# Fitting a nanobody to a four-helix bundle protein

How do you bind a surface that mixes aromatic rings, small hydroxyl groups and charges of both signs? Rings offer nonpolar area to bury, but covering a polar group strips away its water, so it needs a new partner. That is the problem posed by this site on a ClbS/DfsB family four-helix bundle protein from Actinomycetota. All structures and binding effects here are model predictions, not experimental findings.

Target sequence: MARPTTKLDLQTAADTEFEKLWTAVSAVPVEERERAGACEDWSVKDLLAHLHAWHEMTLRWEKIGSAGEKPVIPAEGYSFADTPALNEAIYQRTRNDAWEDIEARLRATHAELQSVITRYSNDDLFTKQRFQWTRSTSVGAYLVSATSSHYAWASKLIRKWSKTCQGT

Starting nanobody: EVQLVESGGGLVKPGGSLRLSCAASGFDLDDYNNFWFRQAPGKEREFVSAIYFDGSTNYADSVKGRFTISRDNAKNSLYLQMNSLRAEDTAVYYCVTRDFFSIYGSDYWGQGTLVTVSS

Predicted starting complex, target first:
């Protein structure tokens, strides 16, 4: 549960955990990457699509918020109480997307989030309530949750699935 | 090491009040979604209240207007103010922490504190 609390640590952790994510993926046999089971009904592909969807939401919140408007968080028609339904809607929307498209999108939005982090000072990232759209928390907390923390969660599930797929 | 320690439970008469506390160590509560769940004898665990990492809150219909969740970031503590207590509020109350994006396997639970509402 250790989370970055500085800009430099967030930039480092986001890349480190992203590389660990892809290392975990590489250990899964290609034919198993789209098979359900990595996370309940989700495949490894579905986990990656889930990460990308949360990248897109975070980028949208930051874009709207930095323009001085109040984003709907997490998404139109959903509150945080509705996260299971939101995640199911994402799964249903993305389950038939091609692996190559999901991988390319996830890599692109990871780079885009690193660019967002770079534009903030350390204090602007981690001062709570610095920006109205983040309410009681900080921009940095959202960015940690979208990147290093989320990747670590997914990597754990994928490593467990990989061992199951390789048979011991 | 990560710990959640609940306190403040006890025996109270119907219509009375209690305040539950949950002290966290090893991580910051306000980086996560925090919950109170409860389990009455012989029943399943049920959702009571949430405070999300952005500070927004939610309540089970059965407790709306009577219970208030809050978080004190300086003390790294979660609270549940319970007013107008009823016999059906009798349960073990659990402090729960969850990453907001997680669907499966990320919950951390305290050991619970017993609330008994009885004449």
């Amino acid at each position: 549960m250790a989370r970055p609390t500085t800009k430099l640590d967030l930039q480092t952790a986001a890349d480190t955990e992203f590389e660990k994510l892809w290392t975990a993926v590489s250990a899964v046999p290609v034919e198993e990457r789209e098979r359900a089971g990595a996370c309940e009904d989700w495949s490894v592909k579905d986990l990656l699509a889930h990460l990308h969807a949360w990248h897109e939401m975070t980028l949208r919140w930051e874009k709207i918020g930095s323009a001085g408007e109040k984003p709907v968080i997490p998404a139109e028609g959903y509150s945080f109480a509705d996260t299971p339904a939101l995640n199911e809607a994402i799964y249903q929307r993305t389950r038939n997307d091609a692996w190559e498209d999901i991988e390319a999108r996830l890599r692109a939005t990871h780079a885009e989030l690193q660019s967002v982090i770079t534009r903030y000072s350390n204090d602007d990232l981690f001062t709570k309530q610095r920006f109205q759209w983040t309410r009681s928390t900080s921009v940095g907390a959202y960015l940690v949750s979208a990147t290093s923390s989320h990747y670590a969660w997914a990597s754990k599930l994928i490593r467990k699935w990989s061992k199951t797929c390789q048979g011991t | 090491e990560v710990q959640l320690v609940e306190s403040g439970g006890g025996l109270v008469k119907p219509g009375g009040s209690l305040r539950l506390s949950c002290a966290a160590s090893g991580f910051d509560l306000d980086d996560y979604n925090n919950f109170w769940f409860r389990q009455a004898p012989g029943k399943e665990r049920e959702f009571v209240s949430a405070i999300y990492f952005d500070g927004s809150t939610n309540y089970a219909d059965s407790v709306k207007g009577r219970f208030t969740i809050s978080r004190d970031n300086a003390k790294n503590s979660l609270y549940l103010q319970m007013n107008s207590l009823r016999a059906e509020d009798t349960a073990v109350y659990y402090c729960v922490t969850r990453d907001f994006f997680s669907i499966y396997g990320s919950d951390y639970w305290g050991q619970g504190t017993l609330v008994t509402v009885s004449s």

Numbering runs sequentially along each chain rather than following an antibody scheme. The nanobody's CDR1 loop meets the target's Arg3 and Lys128, CDR2 lies against its Phe80 and Ser136, and CDR3 reaches its Trp54, His150 and Trp153. Each variant adds mutations to the current lead, the best binder so far, beginning with this nanobody.

1. I'd call aspartate 30 to tryptophan with serine 56 to glutamate a predicted loser for binding. In CDR1, Asp30 forms a salt bridge with target Lys128, whereas tryptophan rests against that lysine and Ser136. In CDR2, Glu56 gains a hydrogen bond to target Ser79. The lost charge pair may outweigh these gains, though the mutations are not tested separately. Neither is kept.

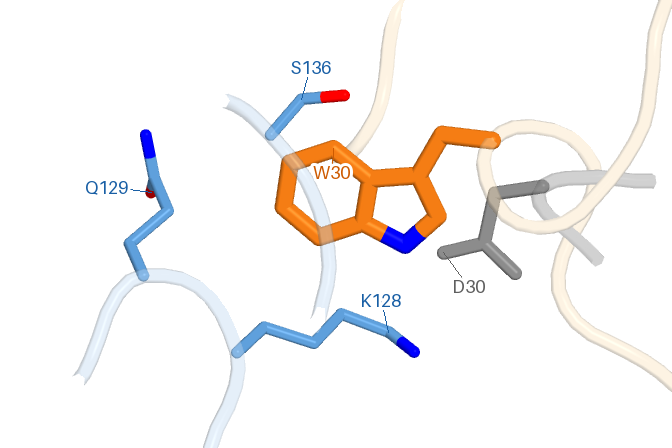
Aspartate 30 to tryptophan near target Lys128 and Ser136, with the old side chain gray, the new one orange and target residues blue. In every panel, a dashed line is a polar contact in that particular model; the text follows the consensus of the predictions, so the two can differ.

2. Should the binder carry aspartate 54 to tyrosine, its predicted affinity falls. Both side chains lie against target Phe80 and Arg135, but with tyrosine this CDR2 position loses its backbone hydrogen bonds to target Ser136. Binder Phe100 also slips off target Trp54 and Phe80, suggesting that the larger ring disturbs the fit beyond its own loop.

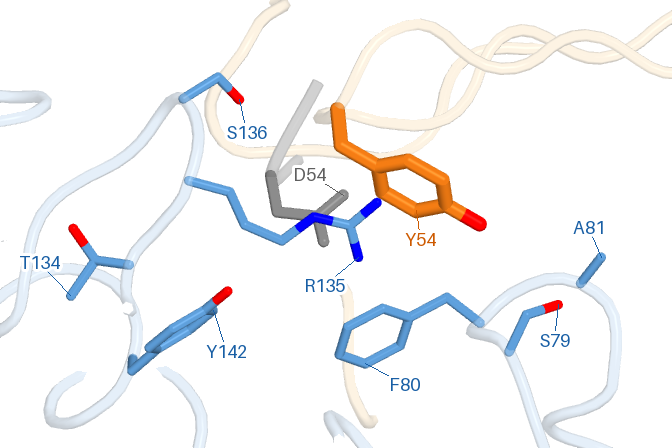
Aspartate 54 to tyrosine, with target Phe80, Arg135 and Ser136.

3. Swapped into the current lead, aspartate 54 to threonine and phenylalanine 101 to glutamine severely impair modelled binding. In the lead, Asp54 bonds to target Ser136, while Phe101 of CDR3 nestles among target Trp54, Ser145, His150 and Trp153. The variant cannot be placed reliably on the target, so its contacts are unknown. Disturbing both loops at once may be too costly.

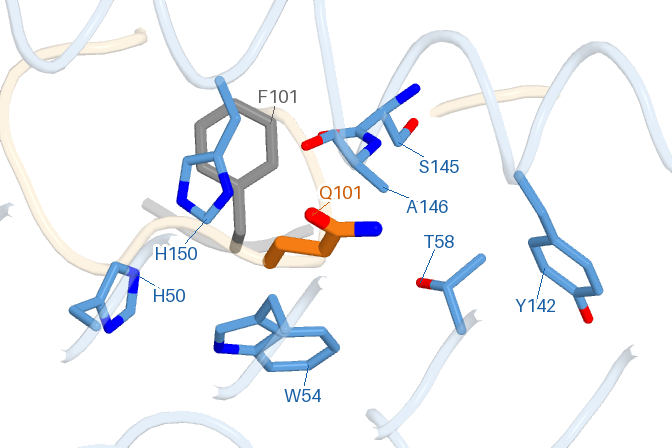
Phenylalanine 101 to glutamine, with target His50, Trp54 and His150.

4. I'd call the combination of aspartate 31 to glutamate, tyrosine 32 to proline and phenylalanine 100 to isoleucine a heavy loser for predicted binding. Binder Glu31 keeps the salt bridge to target Arg3, but Pro32 gives up the tyrosine's contact with it. Binder Ile100 touches target Phe80 and Tyr142, missing the Trp54 and Ser145 that phenylalanine reaches. Lost aromatic surface is a plausible cause, without implicating any one mutation.

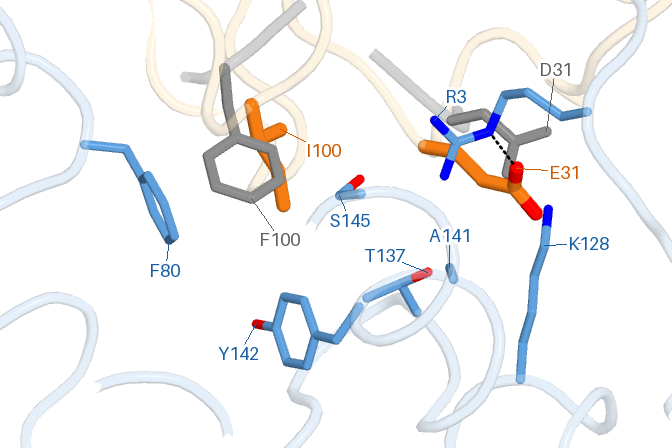
Phenylalanine 100 to isoleucine and aspartate 31 to glutamate, with target Arg3, Phe80 and Tyr142.

5. Should the binder carry phenylalanine 27 to tryptophan and phenylalanine 101 to serine, its affinity is expected to drop. Position 27 makes no lasting target contact either way. Binder Ser101 still meets target Trp54 and His150 and bonds to the backbone of Ser145, but no longer reaches Trp153. A small hydroxyl probably cannot replace a ring in this aromatic pocket.

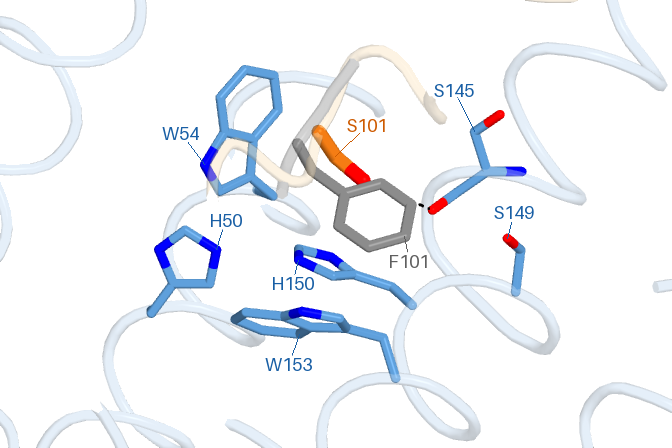
Phenylalanine 101 to serine, with target Trp54, Ser145, His150 and Trp153.

6. Introduced alone into the current lead, phenylalanine 101 to glutamine weakens predicted binding. The new residue hydrogen-bonds to target His50, His150 and the backbone of Ala146, yet loses Trp153. Extra hydrogen bonds need not be a net gain, since an amide already makes good ones with water. The decline is milder than in variant 3, suggesting that Thr54 adds to the damage there.

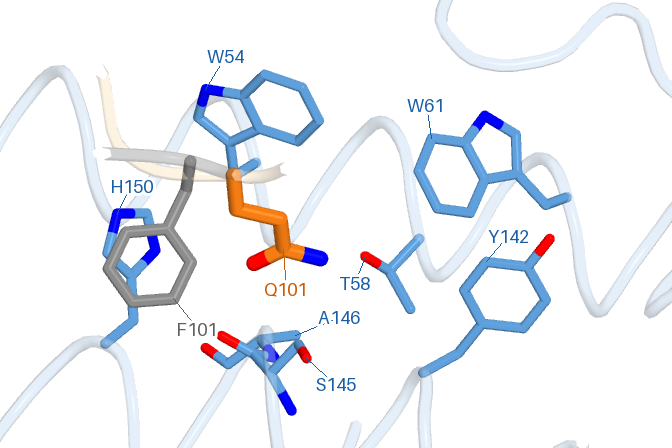
Phenylalanine 101 to glutamine, with target Trp54, Ala146 and His150.

7. I'd call threonine 97 to alanine, aspartate 99 to asparagine and tyrosine 104 to threonine a losing set for computed binding. All lie in CDR3, with position 97 off the interface. Asparagine loses the aspartate's hydrogen bond to target Ser149, and Thr104 only grazes target Trp153, whereas tyrosine leans on target Glu40. Either loss could matter.

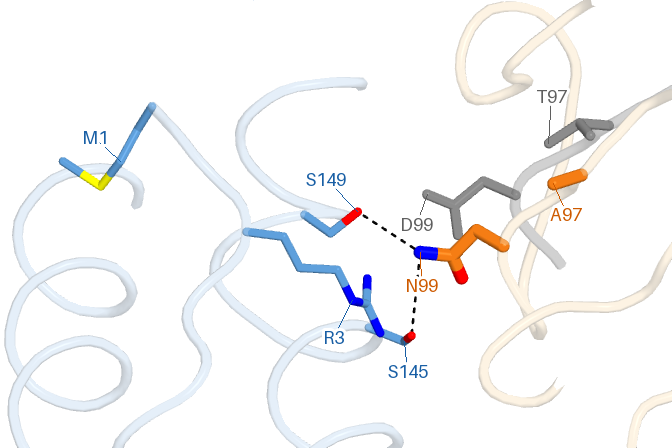
Aspartate 99 to asparagine and threonine 97 to alanine, with target Arg3, Ser145 and Ser149.

8. Should the binder carry aspartate 99 to asparagine and serine 102 to threonine, its modelled affinity declines. Threonine sits more snugly against target Trp153 than serine does, but Asn99 again lacks the bond to target Ser149, and binder Phe100 leaves target Trp54 and Phe80. Together with variant 7, this hints that position 99 benefits from a negative charge, although asparagine is never tested alone.

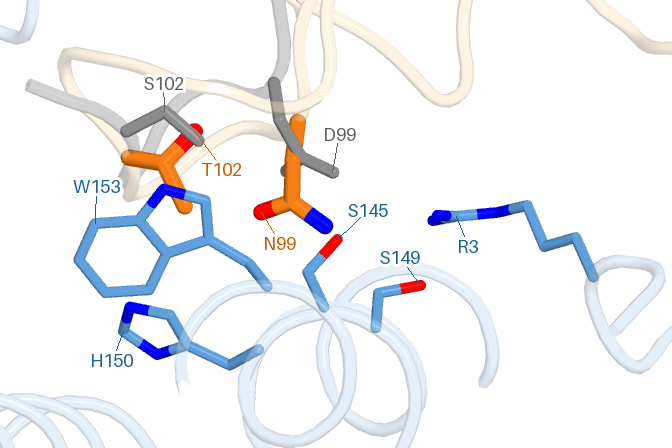
Aspartate 99 to asparagine and serine 102 to threonine, with target Arg3, Ser149 and Trp153.

9. Swapped into the current lead, serine 56 to aspartate, threonine 97 to leucine and tyrosine 104 to tryptophan impair predicted binding. Neither Asp56 nor Leu97 engages the target. Binder Trp104 trades target Glu40 for Cys39, Trp42 and Trp153, which looks attractive locally. However, binder Asp54 leaves target Phe80 and binder Phe100 leaves target Trp54, so the gain may come at the expense of the wider fit.

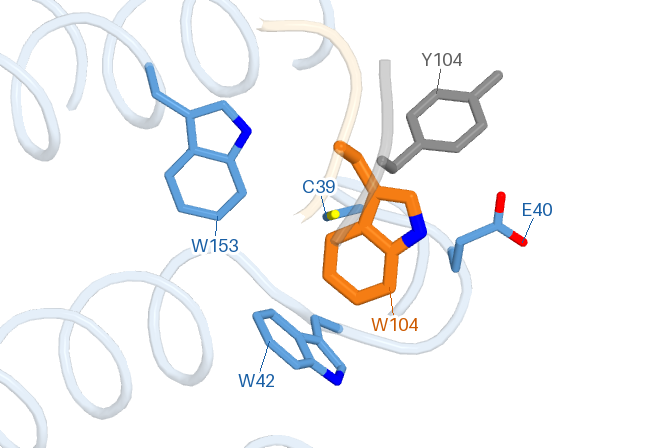
Tyrosine 104 to tryptophan, with target Cys39, Glu40, Trp42 and Trp153.

10. I'd call tyrosine 52 to histidine, aspartate 54 to glycine and aspartate 99 to arginine, taken together, a major loser for predicted binding. The original residues hold target Phe80, Ala81, Ser136 and Ser149, among others, and no dependable bound arrangement emerges for their replacements. Glycine might loosen CDR2, and arginine might repel target Arg3, but both ideas are conjecture.

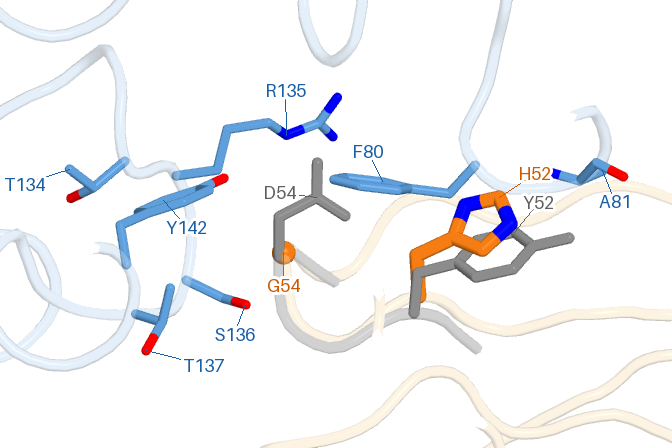
Aspartate 54 to glycine and tyrosine 52 to histidine, with target Phe80, Ala81 and Ser136.

11. Should the binder carry tyrosine 52 to methionine and tyrosine 104 to methionine, its computed affinity falls. Binder Met52 keeps target Phe80 but loses Ala81, while Met104 exchanges contact with target Glu40 for a backbone hydrogen bond to Trp153. Binder Asp54 and Phe100 lose some packing too. Flexible chains may support this interface less well than flat rings.

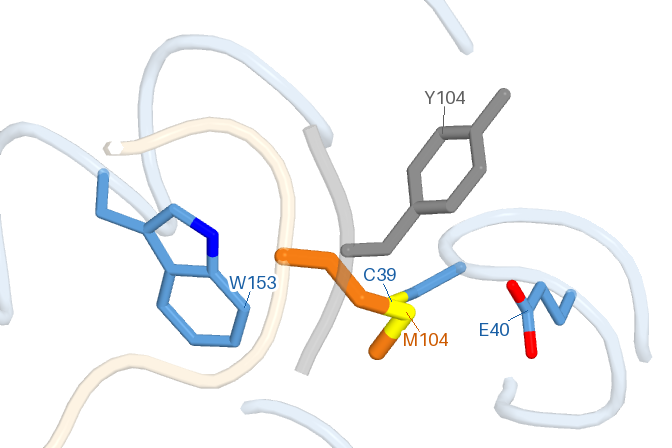
Tyrosine 104 to methionine, with target Cys39, Glu40 and Trp153.

12. Placed in the current lead, glycine 55 to arginine and serine 102 to glycine reduce expected binding. Gly55 bonds through its backbone to target Ser136, and Ser102 brushes target Trp153, but neither replacement holds any target contact. Arginine also brings positive charge toward the loop bearing target Arg135, which may be unfavorable.

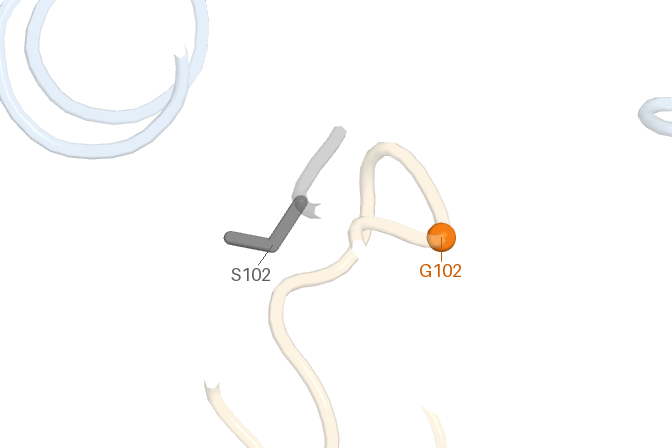
Serine 102 to glycine, with the old binder overlaid on the new pose and no target residue near enough to draw.

13. I'd call the trio of aspartate 31 to glycine, phenylalanine 53 to tyrosine and glycine 55 to serine a predicted loser by a wide margin. Binder Gly31 forfeits the salt bridge to target Arg3, and Ser55 loses the backbone bond to target Ser136. Binder Tyr53 adds a hydrogen bond to target Tyr142 but leaves Thr137. The combined losses in CDR1 and CDR2 likely overwhelm that gain.

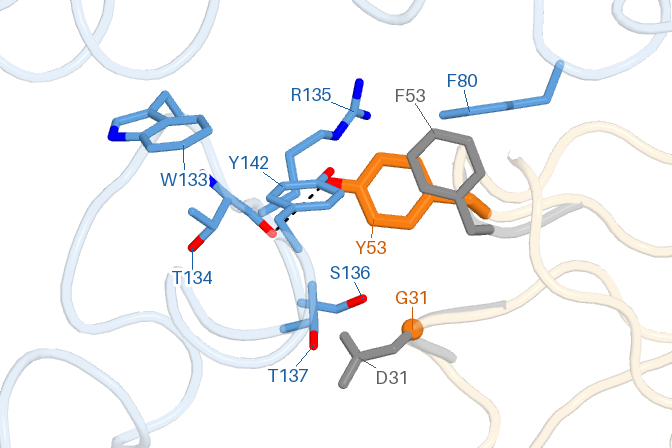
Phenylalanine 53 to tyrosine and aspartate 31 to glycine, with the old binder overlaid on the new pose beside target Phe80, Thr137 and Tyr142.

14. Should the binder carry tyrosine 52 to leucine and aspartate 54 to glutamine, its predicted affinity decreases. Leucine preserves the contacts with target Phe80 and Ala81, but glutamine loses target Arg135 and the backbone bonds to Ser136. The nanobody settles differently, with its Phe100 off target Trp54 and Phe80. This echoes variant 2 and suggests that Asp54 helps seat the binder. The starting nanobody remains the current lead.

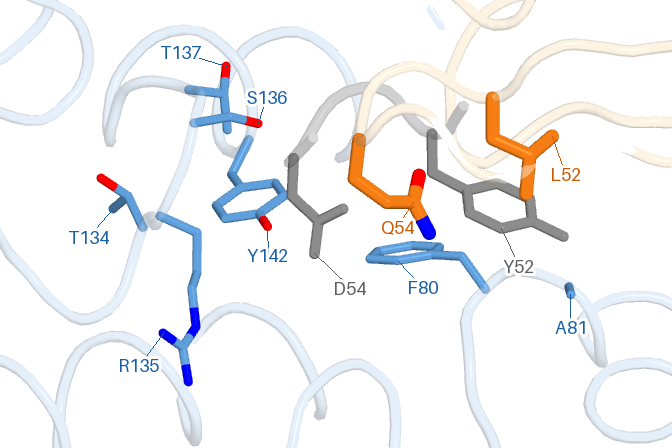
Aspartate 54 to glutamine and tyrosine 52 to leucine, with target Phe80, Ala81, Arg135 and Ser136.

15. Swapped into the current lead, phenylalanine 53 to valine and glycine 55 to aspartate boost predicted binding. The smaller valine retains target Phe80 and Thr137 while letting go of Tyr142. Where glycine offers only a backbone bond, Asp55 both hydrogen-bonds to target Ser136 and forms a salt bridge with Arg135. Binder Asn58 also picks up target Ala81. Charge pairing would fit the poorer results with arginine and serine at position 55, though valine's share is unknown. Both mutations carry forward.

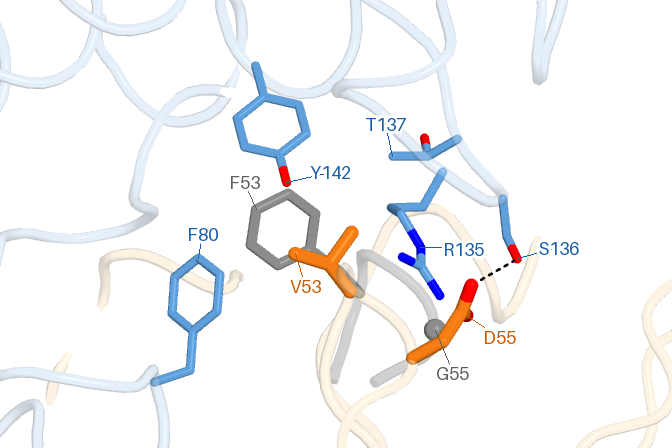
Phenylalanine 53 to valine and glycine 55 to aspartate, with target Phe80, Arg135 and Ser136.

16. I'd call aspartate 99 to glutamate a predicted winner for binding. In the current lead, Asp99 pairs with target Arg3 and bonds to Ser145 and Ser149. Glutamate keeps the Arg3 and Ser145 bonds but drops Ser149, so its own contacts do not explain the improvement. Next door, binder Phe100 gains target Trp54 and Trp61, while binder Phe101 loses target Trp61 and Ala146. Perhaps the longer acid preserves the salt bridge while letting the rings settle better. Glu99 joins the lead.

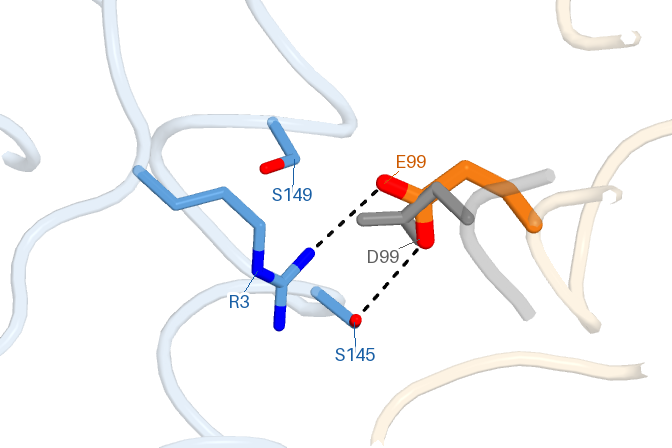
Aspartate 99 to glutamate, with target Arg3, Ser145 and Ser149.

17. Should the binder carry aspartate 30 to glutamate, arginine 98 to serine and isoleucine 103 to proline, its modelled affinity rises. Glu30 keeps the salt bridge to target Lys128 and now rests on target Ser136. Position 98 has no persistent target contact before or after, and Pro103 gives up isoleucine's contact with target Asn87. The contacts explain little here, although proline could stiffen CDR3 in a useful shape. All three mutations are kept.

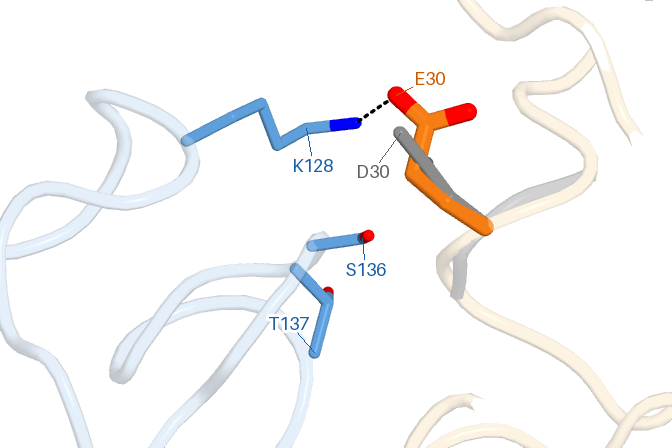
Aspartate 30 to glutamate, with target Lys128, Ser136 and Thr137.

The best design overall is variant 17, which differs from the start by Glu30, Val53, Asp55, Ser98, Glu99 and Pro103 and is predicted to bind far better.

Final sequence: EVQLVESGGGLVKPGGSLRLSCAASGFDLEDYNNFWFRQAPGKEREFVSAIYVDDSTNYADSVKGRFTISRDNAKNSLYLQMNSLRAEDTAVYYCVTSEFFSPYGSDYWGQGTLVTVSS

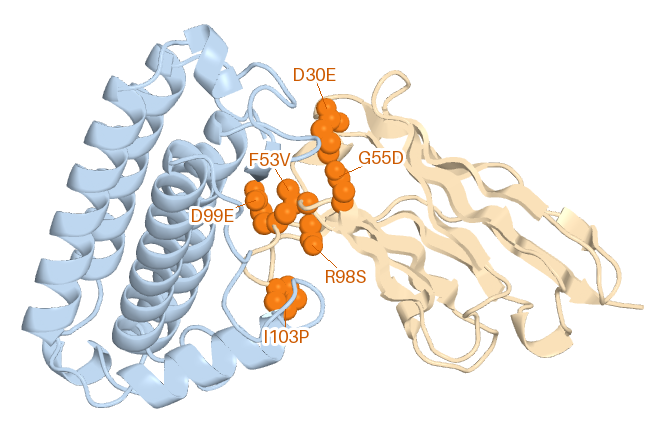
The final complex, with the target pale blue, the binder pale orange and side chains that differ from the start as orange spheres.

So what does this target want? The predictions favor an aromatic center, with binder Phe100 against target Trp54, Trp61, Phe80 and Tyr142, and binder Phe101 among target Trp54, His150 and Trp153. Binder Tyr52 and the compact Val53 cover target Phe80, while binder Tyr104 lies on target Cys39 and Glu40.

Around that center, the predictions favor acids. Binder Asp28, Glu30 and Asp31 gather at target Lys128, and binder Glu99 pairs with target Arg3. In CDR2, Asp54 is worth preserving, and Asp55 bonds to target Ser136, although its salt bridge to Arg135 is absent from the final model.

Single mutations argue against glutamine at binder position 101 and tyrosine at 54. Combined mutations argue, less directly, against removing the acids at 30, 31 and 99, placing arginine at 55, or replacing the rings at 52, 100 and 104. Above all, the predictions favor keeping the aromatic center filled and matching the charges around it over simply adding bulk or hydrogen bonds.